Side-chain substitutions in a minibinder against an ephrin receptor-like domain

The target is a tyrosine-protein kinase ephrin type A/B receptor-like domain-containing protein from birds (Neognathae), and the sequence shown may be just one domain of it. The binder is a 77-residue minibinder. All structures and binding outcomes here come from computation, not measurement.

Target sequence: MVCPAGYYCLPGTKAGNEYPCPVGTYSNRTGLRNPRECLPCPGGTFCASAGLVSPSGPCLPGYYCTLKARVPNPANDATGGLCPAGHYCPAGSNEPQPCPSGMFLPQSGMAYHNACLPCPGGKFCQGEGLMSVSGV

Starting design: GGGMKIIKLSKKQQYKTFRFMEKMAKKDPNAKEHAKYARKQLKQKDFKIANIALNFALDFVKKMYPKEYKEFMKKNQ

Predicted starting complex, target first:
């Protein structure tokens, strides 16, 4: 019998559901022979369960997920994190989006571009991704 | 900010919180992003993920709209 999608089957496997692809991975094809054949959850998505045939869903607004995320809200680790200050992250972000030049954003965890604040009069904001004004 | 504590919301509480987030979405496009995400999870009946999403949505409103947050929490104990 062919190893089912979402699983891999080592030599001597008795049941098709014995070895699920681990959290942070999935498999949309059958016949996998080892866990290295499980696909990493792609950037912007997370894989919260073992035995997945597809990613669990997009990462939360205000977060980004790089690869192998296992939660929609990574804790600033190799799989992603909270959207940093100076940036915003819509749902399904694989990387933070910088506030454009002329703007800044002191808060982290923002999800939409109009969280970016315009530089106030008498000050300037040079460059992207600023958390504070550049100068007077 | 670091680790937010996730409170387990019943299904009834999840739908009440989602409706509150839809009201907030009219005021704030960031709240709209949270409402859209939660809507998808509830529609798919992914209540574990909806619970996480709605907790973060409430935390956003608590920080940005503390009056509205306090009113919602008082009415929906």
């Amino acid at each position: 019998m062919v190893c089912p999608a979402g699983y891999y089957c080592l030599p001597g496997t008795k049941a098709g559901n014995e070895y699920p692809c681990p959290v942070g991975t999935y498999s949309n094809r059958t016949g996998l022979r080892n866990p290295r054949e499980c696909l990493p959850c792609p950037g912007g998505t997370f894989c919260a369960s073992a035995g997945l045939v597809s990613p669990s869903g997009p990462c939360l607004p205000g977060y980004y997920c790089t690869l192998k995320a296992r939660v929609p809200n990574p804790a600033n680790d190799a799989t992603g994190g909270l959207c940093p200050a100076g940036h915003y992250c819509p749902a399904g972000s694989n990387e933070p989006q910088p506030c454009p030049s002329g703007m800044f954003l002191p808060q982290s965890g923002m999800a939409y571009h109009n969280a970016c604040l315009p530089c106030p009069g008498g000050k300037f904001c040079q460059g992207e991704g600023l958390m504070s004004v550049s100068g007077v | 900010g670091g680790g937010m504590k996730i409170i387990k919301l019943s299904k009834k509480q999840q739908y009440k919180t989602f409706r509150f987030m839809e009201k907030m979405a009219k005021k704030d496009p960031n709240a709209k992003e949270h409402a859209k995400y939660a809507r998808k999870q509830l529609k798919q009946k992914d209540f574990k993920i909806a619970n996480i999403a709605l907790n973060f949505a409430l935390d956003f409103v608590k920080k940005m709209y503390p009056k509205e947050y306090k009113e919602f929490m008082k009415k929906n104990q």

The starting design meets the target through helices 2 and 3, mostly along target loops. On helix 2, binder Y37 lies against target P58, C59, L60 and P61, while binder P29, N30 and E33 gather around target Y112. On helix 3, binder I49 meets target F46, binder F56 rests on target L60, Y63 and N73, and binder F60 touches target M110. Each variant is made from, and compared with, the best design so far, called the parent.

1. P29N replaces a proline in binder helix 2 that touches target Y112 and N114. Predicted affinity rises, and the substitution is carried forward. N29 keeps only the Y112 contact, so added contacts do not explain the gain. Removing proline's backbone constraint may help the helix settle.

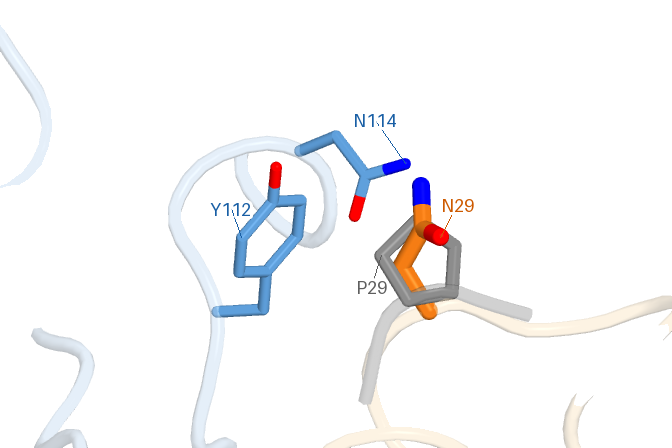
P29N beside target Y112 and N114, with the old side chain in gray, the new one in orange and target residues in blue. Dashes in these pictures mark polar contacts in a single prediction; some don't hold up in repeat predictions, and the text doesn't count them.

2. Y37F removes the hydroxyl from a helix 2 tyrosine that hydrogen-bonds to the backbone of target P58 and contacts P58 through P61 and A91. The variant is predicted to bind far worse and is dropped. It has no reliably modelled placement on the target. Since phenylalanine keeps the ring, the hydroxyl's hydrogen bond is probably important.

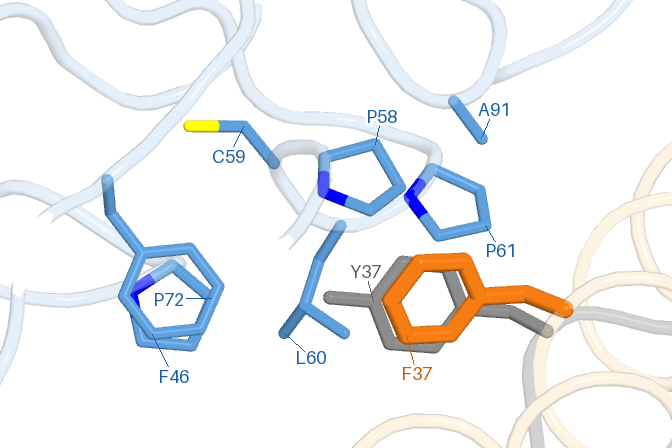
Y37F with target P58 through P61 and A91.

3. Y37T puts a short, branched side chain in place of the same tyrosine along target P58 through P61. Predicted affinity falls sharply, so the parent stays. The bound arrangement is uncertain, but threonine's hydroxyl likely cannot reach as far as tyrosine's, and there is no ring to cover the loop.

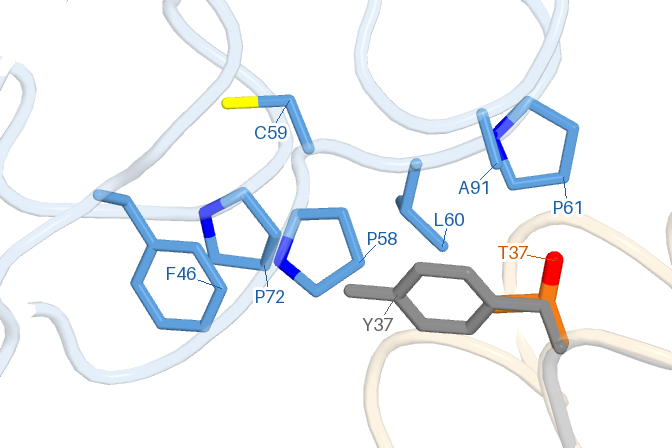
Y37T laid onto the parent's pose, near target P58 through P61.

4. F60D exchanges the helix 3 phenylalanine touching target M110 for aspartate. The result is a large predicted loss, and F60 is retained. No dependable complex emerges. A small, charged group is plausibly a poor partner for methionine's nonpolar side chain.

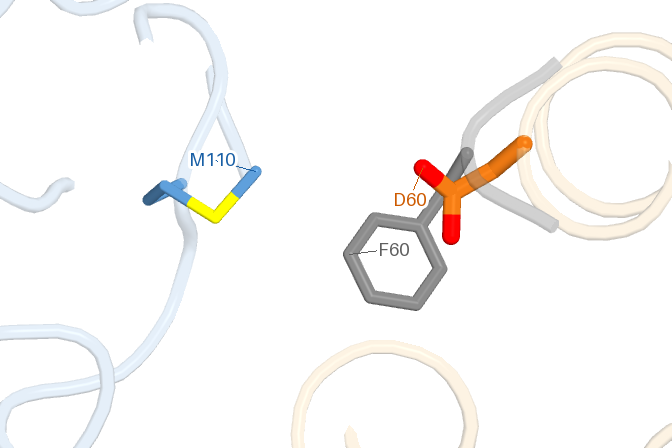
F60D beside target M110.

5. M4V changes a binder loop residue with no consistent target contact, and I49V shortens the helix 3 residue against target F46. This variant is predicted to bind better and becomes the parent. V49 still meets F46, and V4 stays out of the interface. The contacts do not explain the gain, and neither substitution can take the credit alone.

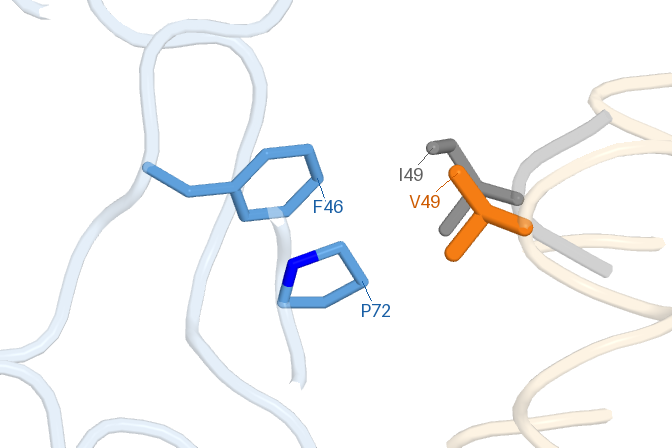
I49V with target F46 and P72.

6. H34L and Y37M both alter helix 2, where the histidine grazes target P61 and the tyrosine bonds to the backbone of target P58. Predicted binding is much weaker, and neither is kept. The variant cannot be placed with confidence. Methionine lacks both ring and hydroxyl, which could account for the loss, although L34 may contribute.

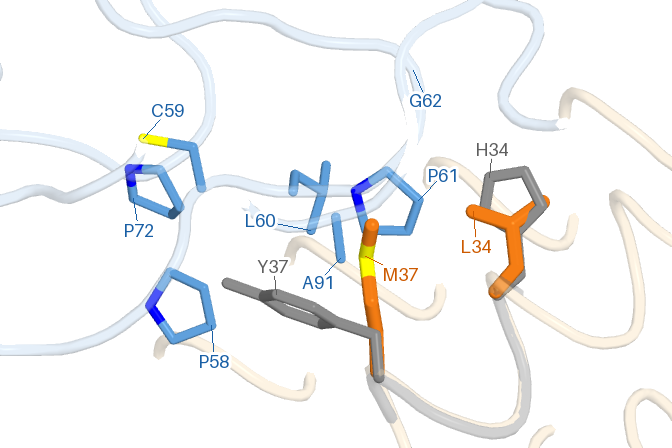
Y37M and H34L laid onto the parent's pose, near target P58 through G62.

7. Y37V replaces the tyrosine along target P58 through P61, while I52R replaces a helix 3 isoleucine resting on target P72 and N73. Predicted affinity decreases steeply, leaving the parent unchanged. The new contacts are unresolved. Losing the tyrosine is probably enough on its own, so this says little about arginine at position 52.

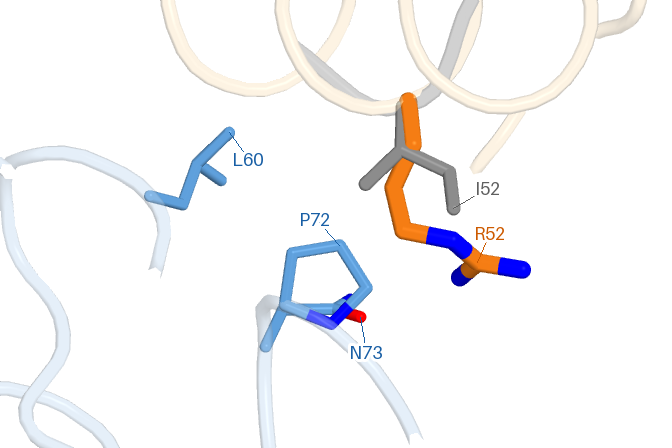
I52R laid onto the parent's pose, with target L60, P72 and N73.

8. E33W swaps a helix 2 glutamate lying against target A111 and Y112 for tryptophan. A large predicted loss follows, and E33 stays. The prediction settles on no clear binding geometry. The rigid indole may be too bulky for this spot between target loops.

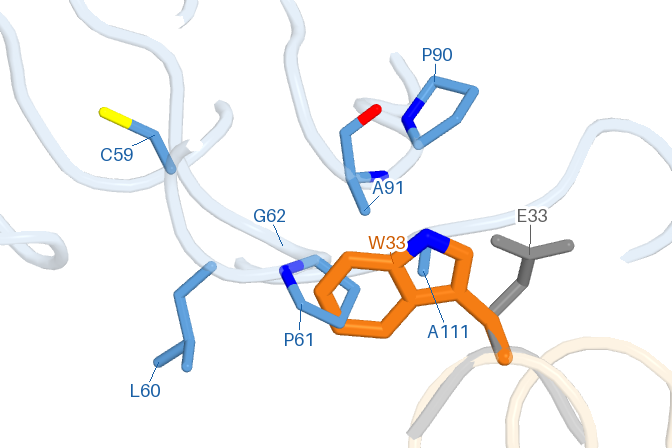
E33W laid onto the parent's pose, among target P61, A91 and A111.

9. F60Y and M64L change helix 3 residues that both touch target M110. The pair is predicted to bind far worse and is set aside. Y60 still meets M110, while L64 only brushes target Q107 and M110. Binder N29 gains contact with target N114, but binder N30, I52 and F56 lose their packing against target Y112, N73 and G62, respectively. These scattered changes suggest a shift across the interface, which either substitution could cause.

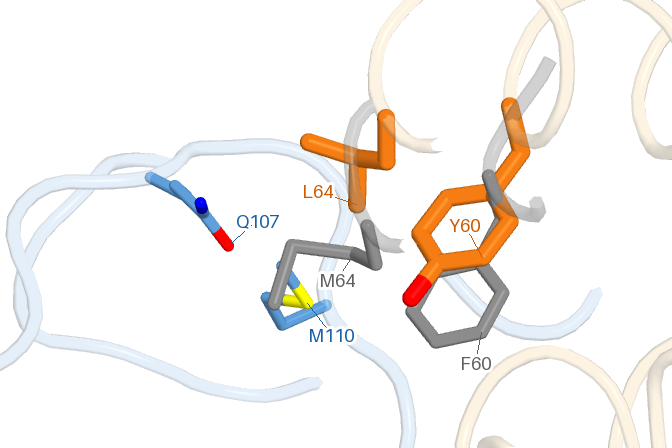
F60Y and M64L with target Q107 and M110.

10. Q44K replaces a helix 2 glutamine that has no lasting contact with the target. Predicted affinity is essentially unchanged, and the parent keeps Q44. K44 forms a hydrogen bond to the backbone of target S56. Such a peripheral bond may do little more than replace bonds to water.

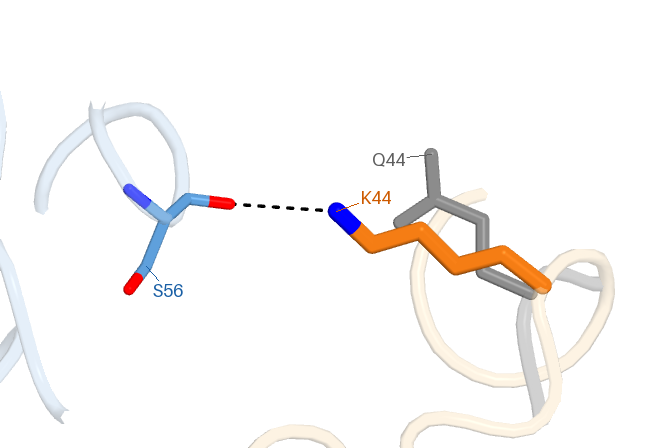
Q44K beside target S56.

11. A53G removes a helix 3 methyl group that lightly touches target L60. Predicted binding is far weaker, so A53 remains. There is no trustworthy bound model, and so light a contact hardly explains the loss. Glycine may destabilize the helix or leave a gap in the packing.

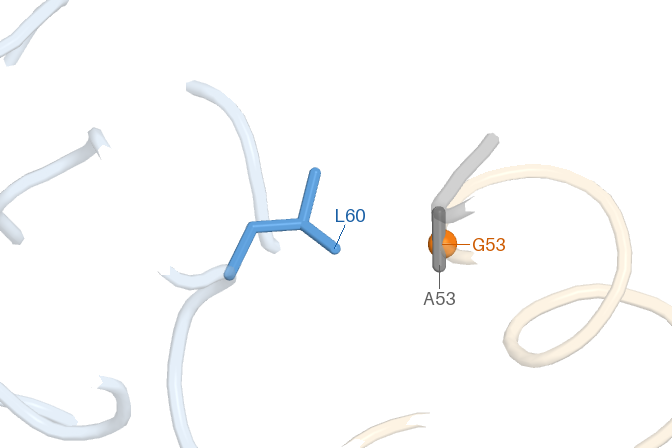
A53G beside target L60.

12. N30M and Y37W replace helix 2 residues that hydrogen-bond to the target backbone, the asparagine at A111 and Y112 and the tyrosine at P58. Predicted affinity falls a long way, and both are discarded. How the variant would sit is unclear. The new side chains probably cannot reproduce those bonds, though their effects cannot be separated.

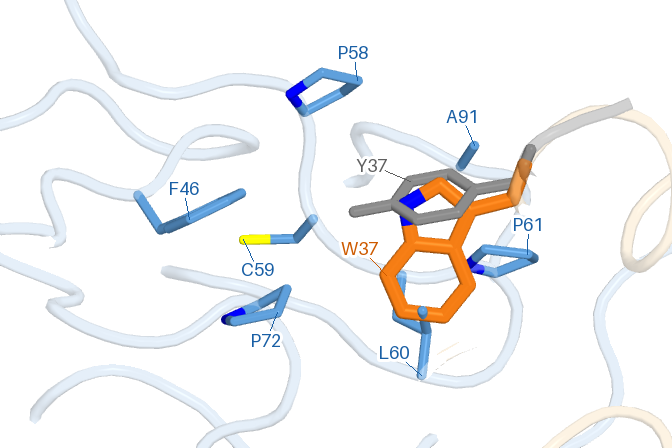
Y37W laid onto the parent's pose, near target P58 through P61 and A91.

13. F56V shrinks a helix 3 residue that, in the parent, contacts target L60, G62, Y63, L82 and G109. Predicted affinity increases greatly, and this variant becomes the parent. V56 touches only L60 and Y63. Binder E33 and H34 now lie against target P61, and E33 leaves target A111. The smaller side chain may let helix 2 seat better, outweighing the contacts given up.

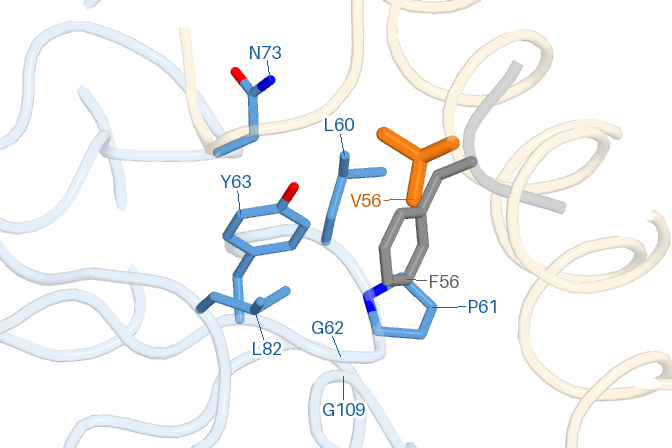
F56V with target L60, P61, G62, Y63, L82 and G109.

14. Y37I places isoleucine where the tyrosine still bonds to target P58 and covers the adjoining loop. The variant is predicted to bind much worse and is not kept. Its position on the target is poorly defined. Hydrophobicity alone apparently cannot stand in for a ring tipped with a hydroxyl.

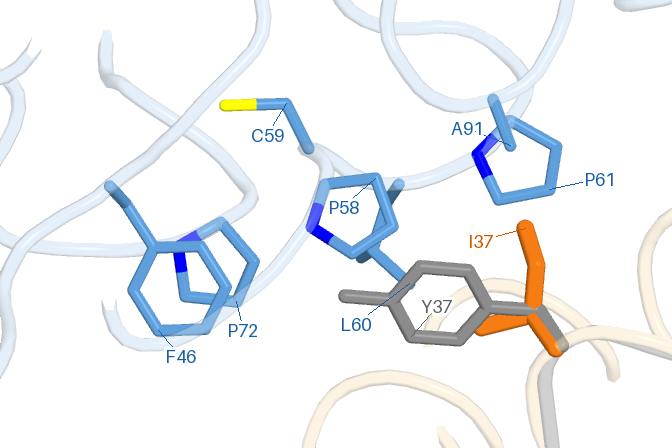
Y37I laid onto the parent's pose, near target P58 through P61 and A91.

15. E33D shortens the helix 2 glutamate that now touches target P61 and Y112. Predicted binding is weaker, so E33 is retained. D33 keeps the P61 contact but loses Y112. Because the charge is the same, reach is the likely difference.

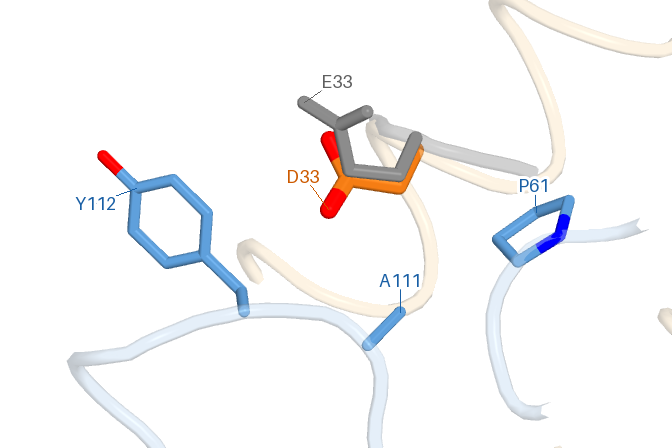
E33D with target P61, A111 and Y112.

16. N30I replaces the helix 2 asparagine that rests on target Y112 and hydrogen-bonds to target N114 and the backbone of A111 and Y112. The predicted loss is large, and the parent stands. I30 gives up these interactions and touches target A115 instead. The likely cost is the hydrogen bonds, which a nonpolar side chain cannot make.

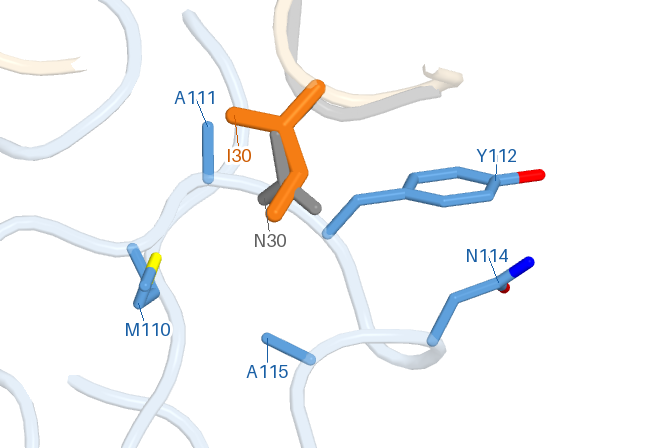
N30I with target A111, Y112, N114 and A115.

The best design overall is variant 13, which carries M4V, P29N, I49V and F56V. It is predicted to bind far better than the starting design, and its interface is modelled with confidence.

Final design: GGGVKIIKLSKKQQYKTFRFMEKMAKKDNNAKEHAKYARKQLKQKDFKVANIALNVALDFVKKMYPKEYKEFMKKNQ

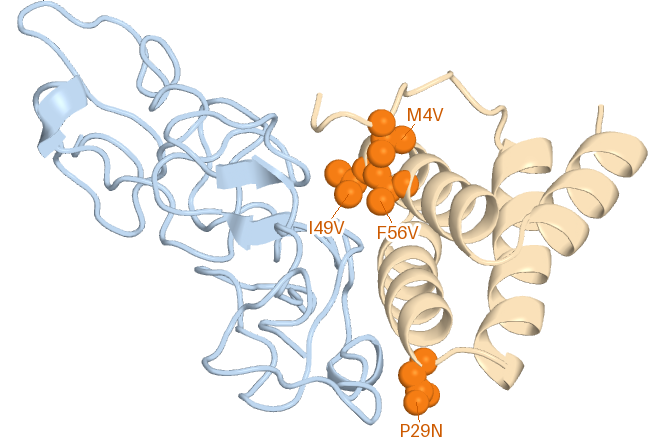
The whole final complex, with the target in pale blue, the binder in pale orange and side chains that differ from the start as orange spheres.

The predictions favor a binder whose helix 2 hydrogen-bonds to the backbone of the target's loops. That means tyrosine at position 37, reaching target P58, and asparagine at 30, reaching target A111 and Y112. Every variant lacking either shows a large predicted loss, even Y37F. Between them, glutamate at 33 spans target P61 and Y112 and is preferred to both shorter aspartate and bulkier tryptophan. At 29, asparagine is preferred to proline.

On helix 3, the predictions favor nonpolar side chains of suitable size: valine over phenylalanine at 56, against target L60 and Y63, and phenylalanine at 60, against target M110. Valine at 49 is compatible with target F46, though its own contribution is not isolated. The predictions argue against glycine at 53, aspartate at 60, and F60Y combined with M64L. They also give no reason to add contacts for their own sake, since a new hydrogen bond from position 44 leaves predicted affinity about the same.